User: Which surface of the target does this binder cover?

Expert: It lies across a helical face and adjoining strand of a Ryr domain-containing protein from Phycisphaerales, using its own short strand, a loop and two helices. All structures and binding effects here come from computation rather than measurement.

User: The target is: MSRPRDVLPPDRLADAAEAALQAAVEFADHNNGAWVYPAALMGTPDQPDCLAPYTKWEIEQACEFLVRLGYIEKRAA

The starting binder, the initial running best, is: QSPVDFYRPKAGVSTNLRDNLLDVLEELAAKGSASLLKKVKKIKKKLKKIKSPEARKKFRKALVKFIAALQNGDENAIENFIDFLLKLVA

Here is the predicted structure of the unmutated complex.
Amino acid sequence: MSRPRDVLPPDRLADAAEAALQAAVEFADHNNGAWVYPAALMGTPDQPDCLAPYTKWEIEQACEFLVRLGYIEKRAA
Amino acid sequence: QSPVDFYRPKAGVSTNLRDNLLDVLEELAAKGSASLLKKVKKIKKKLKKIKSPEARKKFRKALVKFIAALQNGDENAIENFIDFLLKLVA
């Protein structure tokens, strides 16, 4: 009947942020510093294993959190 | 169909959130105030000498509380996190 709230529990956000950071760092390392949209890799053959436990929405929340803290930078497509 | 944002890690950022936390806090504090920056530099100095499993658990606990404060819109989340870390290394 009721849905879970559309908010990521803090400990899950911390874990999702580590996964998103790992995905972004590994992508940049393998692609000459290229920018990435980690959620676009999900559900494809190129999906990093660390992203598997999460939904695209969770990874998008994680990336925005990482931007807010300054771990990663953001560029409009 | 919406445009999507692309992301890239800042230089020197590792794959582990915790390993870079103090450098991240230093940048955040520098944008905030000289008082916060002094506090973070003190934490960095003391914490480099103390690397125990207990300290790692306490950092994780503090990080989770910090995230919860940010999610709740607490304008003092960064300051409170830094003050907590100062107490931890005291």

Identify the impact of the binder mutations Asp5→Leu + Val24→Ala.

Expert: Predicted binding strength decreases. On the binder's strand, Leu5 trades a salt bridge with target Lys74 for contact with Ala76. In its first helix, Ala24 loses target Leu69 and only grazes Tyr71. Either loss could matter.

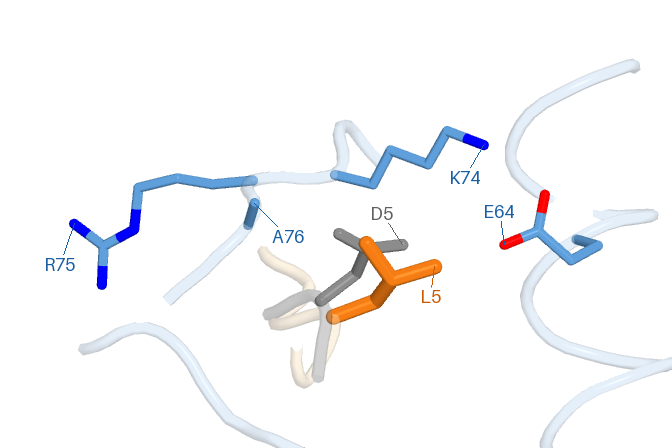
Asp5→Leu near target Glu64, Lys74 and Ala76, with the old side chain gray, the new orange and the target blue. Here and below, any dashes link polar atoms that lie close in one sampled model; the description keeps to bonds found in a majority of the models.

User: Any binding benefit from Asp5→Trp + Val64→Leu + Gln71→Met?

Expert: None, the mutant is a predicted liability. Trp5 lies along target Lys74 to Ala76 without the salt bridge. In the third helix, Leu64 keeps the same partners, while Met71 swaps a hydrogen bond to target Leu8 for packing on Leu13 and Phe65. The added packing apparently falls short.

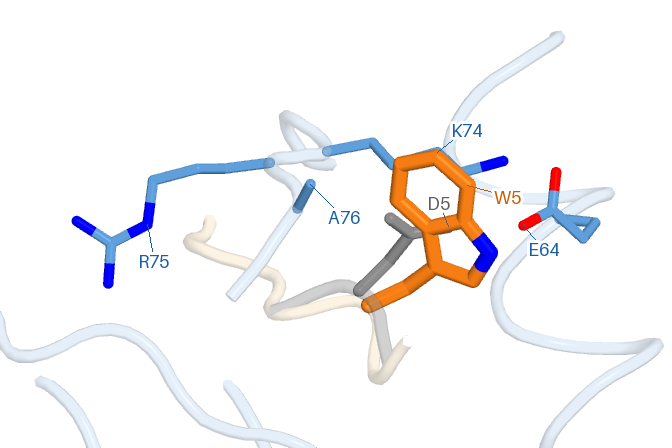
Asp5→Trp near target Lys74, Arg75 and Ala76.

User: Consider Phe6→Trp + Arg8→Tyr. Does it raise, lower or preserve binding?

Expert: It lowers predicted binding sharply. Both strand residues leave target Trp35 for Arg75, and neutral Tyr8 cannot keep the salt bridge with Glu73. Backbone bonds to target Val36 and Ala77 also vanish, suggesting a loosened strand.

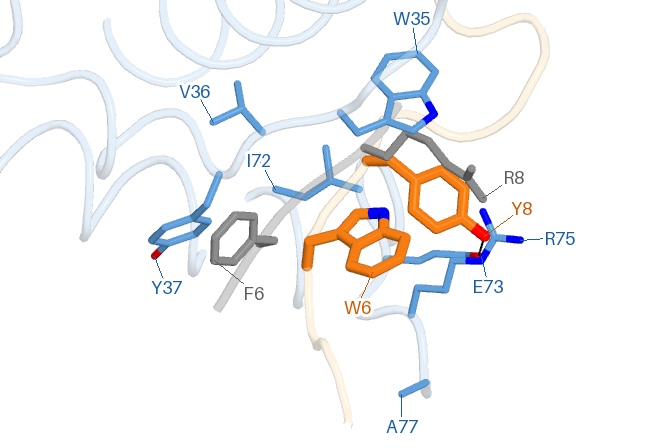
Phe6→Trp + Arg8→Tyr near target Trp35, Glu73 and Arg75.

User: Identify the impact of Val13→Arg + Gln71→Trp.

Expert: Computed binding strength falls steeply. In the binder's loop, Arg13 gives up hydrophobic contact with target Leu21 to bond with the Gly70 backbone. Trp71 loses the bond to target Leu8 and finds no stable partner.

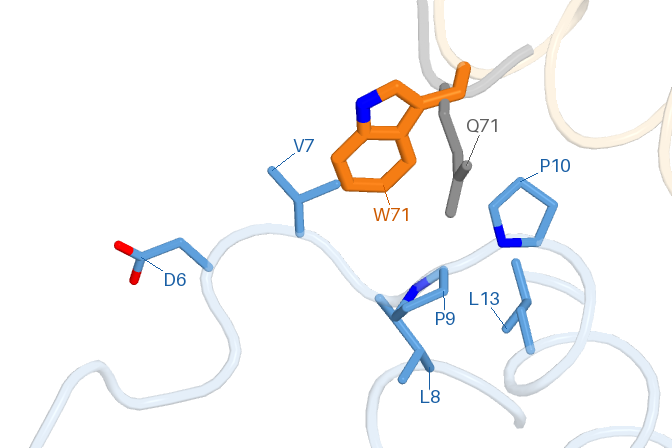
Gln71→Trp near target Leu8, Pro10 and Leu13.

User: Any benefit from Arg8→Tyr + Val24→Met?

Expert: No, a large predicted loss. Tyr8 stays against target Trp35 but loses both the salt bridge and the backbone bond to Glu73. Met24 keeps target Leu69 but leaves Tyr71. This second setback with Tyr8 hints that the charge pair matters.

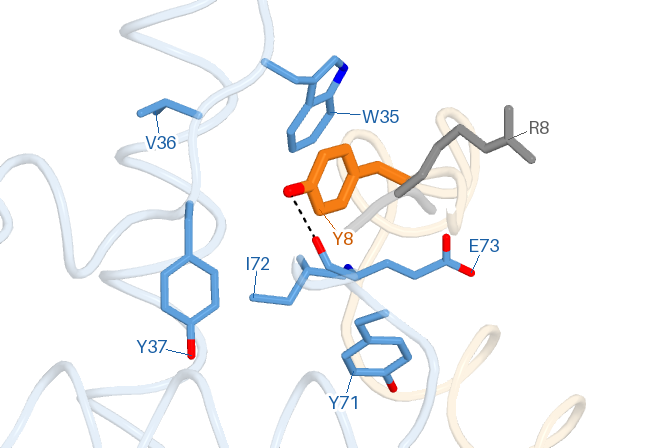
Arg8→Tyr near target Trp35 and Glu73, with the old binder laid onto the new pose.

User: Consider Asp5→Ile + Thr15→Leu. Which way does binding go?

Expert: Down, in the prediction. Ile5 touches target Lys74 without pairing with its charge, and Leu15 in the loop meets the same Gln22 and Val25 as threonine. Neither gains a partner.

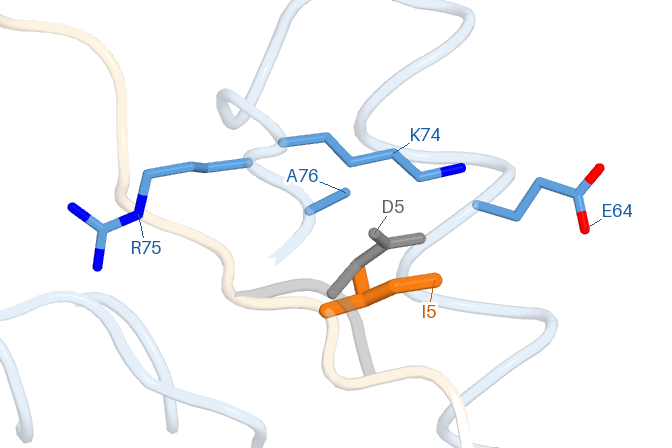
Asp5→Ile near target Glu64 and Lys74.

User: Identify the impact of Asp5→Tyr + Phe6→Leu + Tyr7→Asp.

Expert: Predicted strength drops greatly. Tyr7 normally nestles among target Pro38, Cys63, Val67, Ile72 and Lys74 and hydrogen-bonds to Glu64. Small, charged Asp7 leaves this largely hydrophobic pocket for target Arg75. The binder shifts, with Tyr5 making little contact and Leu6 bonding to the target Trp35 backbone instead of Arg75.

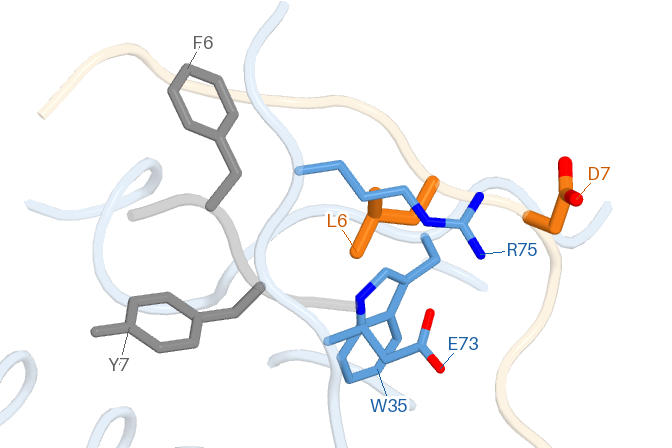
Tyr7→Asp + Phe6→Leu near target Trp35, Glu73 and Arg75, with the old binder laid onto the new pose.

User: Any benefit from Arg8→Asn + Ala68→Ile?

Expert: None, the prediction is far poorer and gives no reliable pose. Short, neutral Asn8 cannot form a salt bridge with target Glu73, and Ile68 adds bulk facing Pro10, but their actual contacts are uncertain.

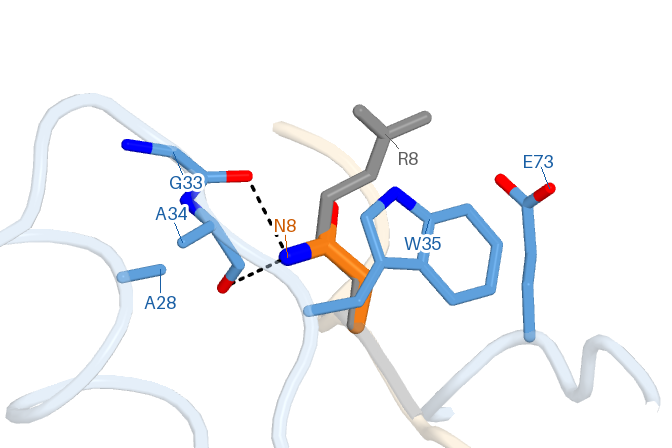
Arg8→Asn near target Trp35 and Glu73.

User: Consider Thr15→Gly + Gln71→Glu. What happens to binding?

Expert: It rises in the prediction, making this the running best. Gly15 now only brushes target Gln22 and Val25, and Glu71 loses the bond to Leu8. The contacts don't explain the gain, though glycine might let the loop settle more easily.

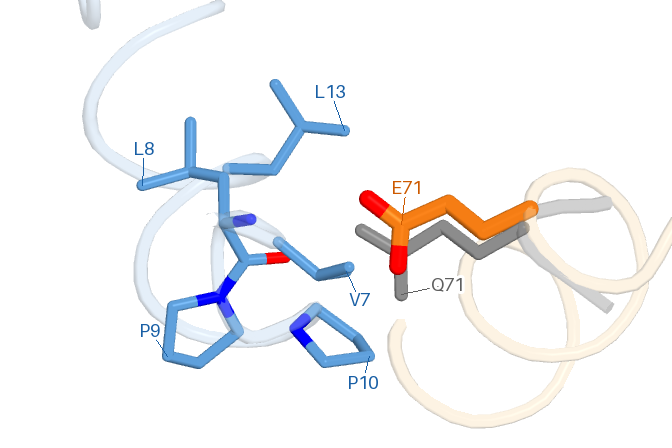
Gln71→Glu near target Val7, Leu8, Pro10 and Leu13.

User: Identify the impact of Phe6→Ala + Leu63→Met.

Expert: Modelled strength decreases greatly. Ala6 retains target Trp35 and the backbone bond to Arg75 but loses Val36 and Ala77. Met63 settles against target Ala14, while its helix neighbours Phe66 and Ile67 lose Leu69 and Pro10 respectively. The damage could come from either site.

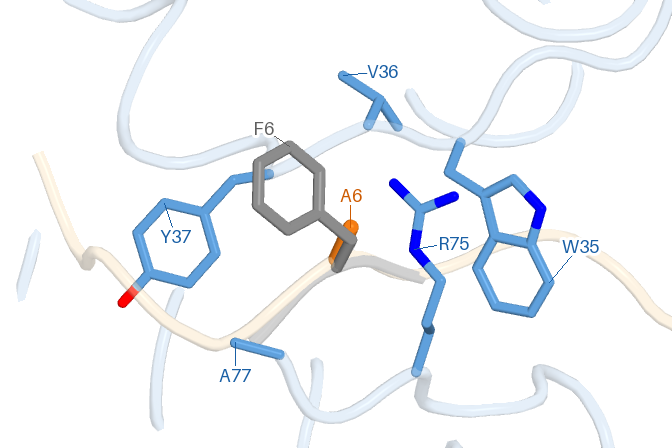
Phe6→Ala near target Trp35, Val36, Arg75 and Ala77.

User: Any benefit from Tyr7→Val + Arg8→Leu + Pro9→Tyr?

Expert: No, it is a major predicted liability, with no trustworthy placement. It replaces the pocket-filling tyrosine, the arginine paired with target Glu73, and the proline resting on target Ala24, Val25 and Ala28, probably undoing the strand's grip.

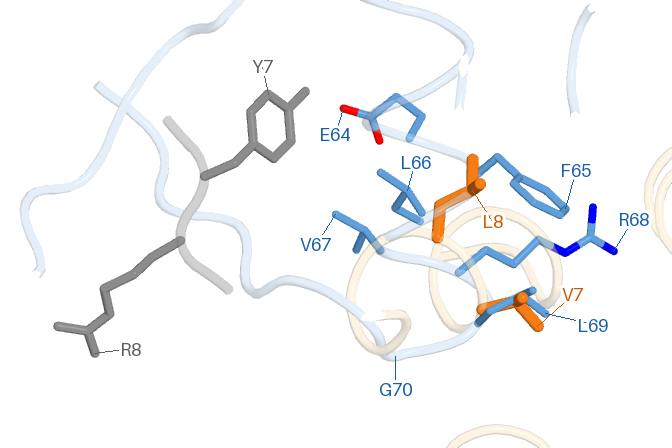
Tyr7→Val + Arg8→Leu laid onto the earlier pose, with target Glu64 to Gly70.

User: Consider Tyr7→Leu + Val24→Ala. Is binding raised, lowered or preserved?

Expert: Greatly lowered, by prediction. Leu7 keeps its backbone bond to target Val36 and part of the pocket, but loses Val67, Lys74 and, lacking a hydroxyl, the bond to Glu64. Ala24 again withdraws from target Leu69 and Tyr71.

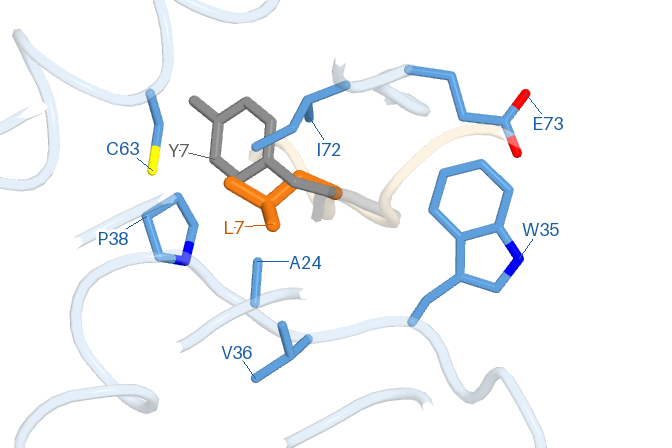
Tyr7→Leu near target Val36, Pro38, Cys63 and Ile72.

User: Identify the impact of Phe6→Ala + Lys61→Arg + Ala68→Leu.

Expert: Predicted strength increases, and this becomes the running best. Where Lys61 had no lasting contact, Arg61 forms salt bridges with target Asp11 and Asp15. Leu68 extends its packing from target Pro10 to Leu13 and Phe65. Ala6 sheds the same contacts as before, so that loss is tolerable here. The helix mutations plausibly supply the gain, though neither is isolated.

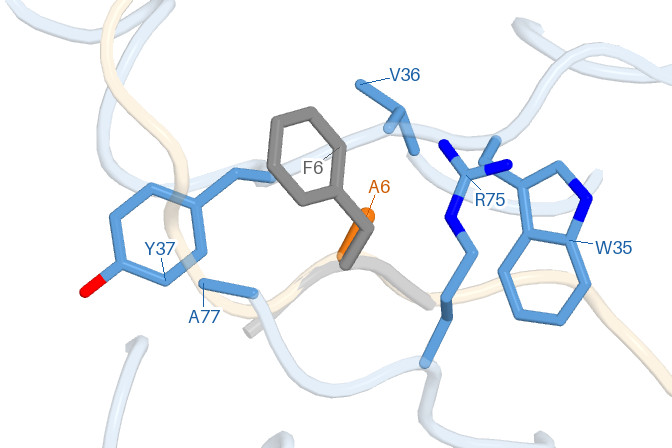
Phe6→Ala near target Trp35, Val36, Arg75 and Ala77.

User: Any benefit from Ser14→Glu + Leu17→Asn + Ile67→Ala?

Expert: None, it fares far worse computationally, and its pose is uncertain. Ser14 and Ile67 touch the target only lightly in the running best, whereas Leu17 sits among target Ala17, Glu18, Leu21 and Tyr71. Polar asparagine probably suits that spot poorly.

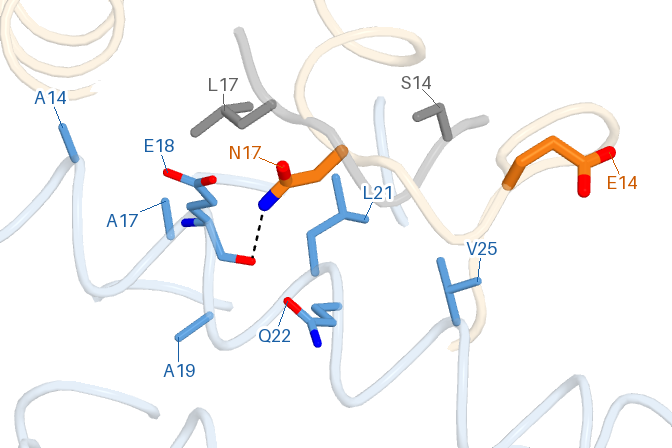
Leu17→Asn + Ser14→Glu near target Ala17, Glu18, Leu21 and Val25.

User: Consider Arg60→Met + Val64→Phe. Which way does binding move?

Expert: Sharply down, in the model. Met60 forfeits salt bridges with target Asp15 and Glu18. Phe64 adds target Leu13 to Ala14 and Phe65, and binder Lys57 picks up Asp15, but these seem poor compensation on so acidic a helix.

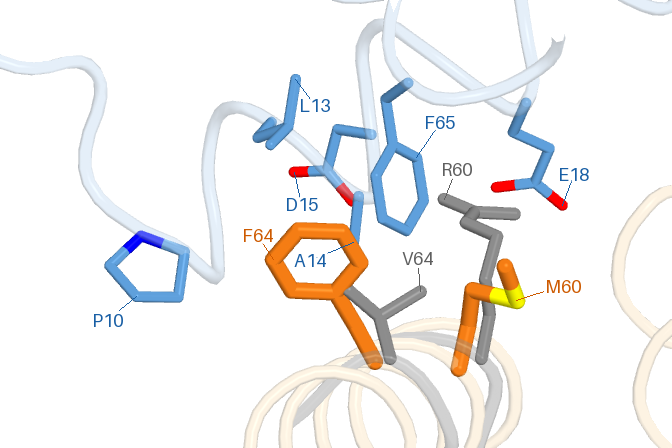
Val64→Phe + Arg60→Met near target Leu13, Asp15, Glu18 and Phe65.

User: Identify the impact of Lys57→Arg + Val64→Arg.

Expert: Computed strength falls greatly, leaving no dependable pose. Arg57 preserves the charge beside target Asp15, but Arg64 puts a long, charged chain where valine meets target Ala14 and Phe65. That mismatch is the likelier cause.

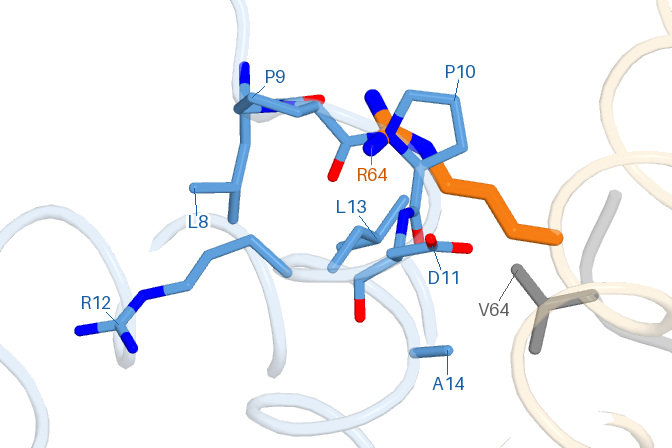
Val64→Arg laid onto the earlier pose, near target Pro10, Leu13 and Ala14.

User: Any benefit from Lys10→Ser + Leu17→Ile + Lys65→Arg?

Expert: No, a large predicted cost. Ser10 keeps the backbone bond to target Tyr71 and bonds to Gly70 instead of packing there. Arg65 preserves the salt bridge with target Asp11. Ile17, however, retains only target Ala17, losing Glu18, Leu21 and Tyr71, so leucine's shape probably matters.

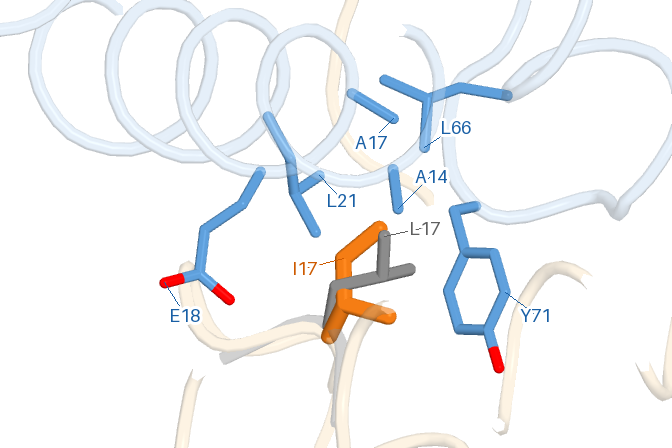
Leu17→Ile near target Ala17, Glu18, Leu21 and Tyr71.

User: Consider Asp5→Leu + Val24→Thr. Does it raise, lower or preserve binding?

Expert: It raises predicted binding and becomes the running best. Leu5 gives up the salt bridge but removes a negative charge near target Glu64 and packs on Tyr37, Lys74 and Ala76. Thr24 hydrogen-bonds to target Tyr71, which valine now hardly reaches. Leu5 lost earlier alongside Ala24, so its value may depend on that partner or the intervening mutations.

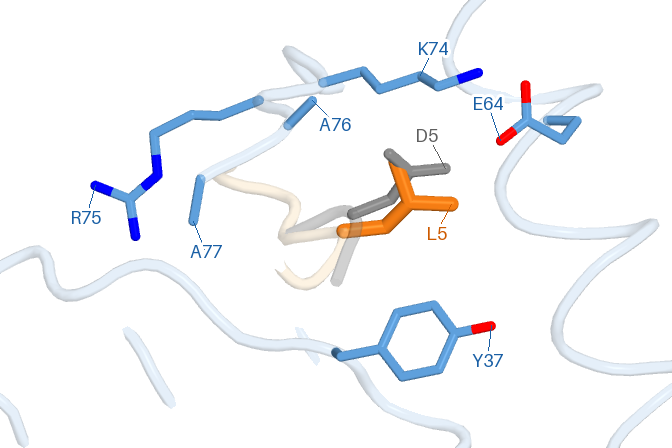
Asp5→Leu near target Tyr37, Glu64, Lys74 and Ala76.

User: Identify the impact of Tyr7→Leu + Asn20→Ile.

Expert: Predicted strength decreases greatly. Leu7 again loses target Glu64, Val67 and Lys74, and binder Pro9 slips off target Ala24 and Ala28. In the first helix, Ile20 gains packing on target Leu69 and Ile72 but loses a hydrogen bond to Tyr71. The recurring pocket loss is the stronger suspect.

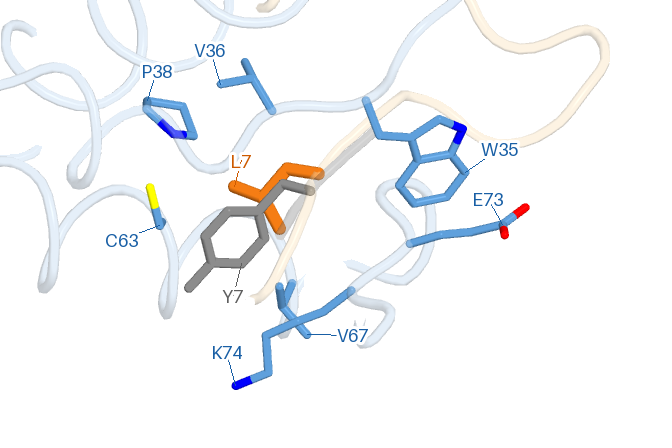
Tyr7→Leu near target Pro38, Cys63, Val67 and Lys74.

User: Which design is best overall?

Expert: The one carrying Asp5→Leu + Phe6→Ala + Thr15→Gly + Val24→Thr + Lys61→Arg + Ala68→Leu + Gln71→Glu. It is predicted to bind far better than the start, with a confidently modelled interface.

Its sequence is: QSPVLAYRPKAGVSGNLRDNLLDTLEELAAKGSASLLKKVKKIKKKLKKIKSPEARKKFRRALVKFILALENGDENAIENFIDFLLKLVA

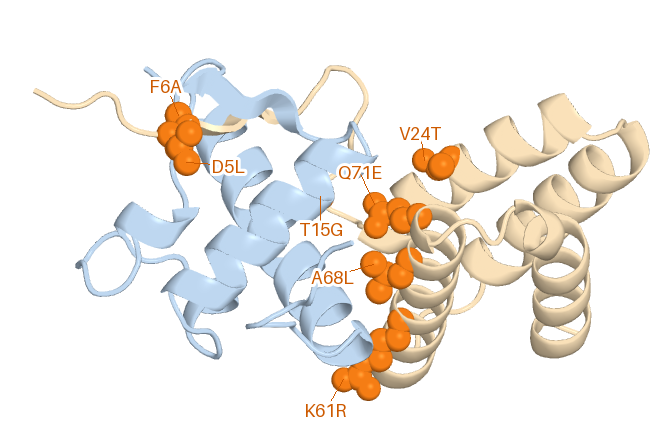
The final complex, with the target pale blue, the binder pale orange and the changed side chains as orange spheres.

User: What does this target want from a binder?

Expert: The predictions favor a strand paired with the target's backbone, with binder Tyr7 filling the pocket and bonding to target Glu64, Arg8 pairing with target Glu73, and Pro9 on the target helix. Binder positions 5 and 6 can take leucine and alanine in the right company.

In the first helix, they favor Leu17 against target Leu21, with Asn20 and Thr24 hydrogen-bonding to target Tyr71. In the third, they favor positive charges at 60, 61 and 65 facing target Asp11, Asp15 and Glu18, compact Val64 and hydrophobic Leu68 on the patch from target Pro10 to Ala14, and Glu71 paired with target Arg68.

They disfavor shrinking binder Tyr7, neutralizing Arg8 or Arg60, replacing Leu17, and enlarging or charging Val64. Since every mutant combines changes, these single-position preferences remain inferences.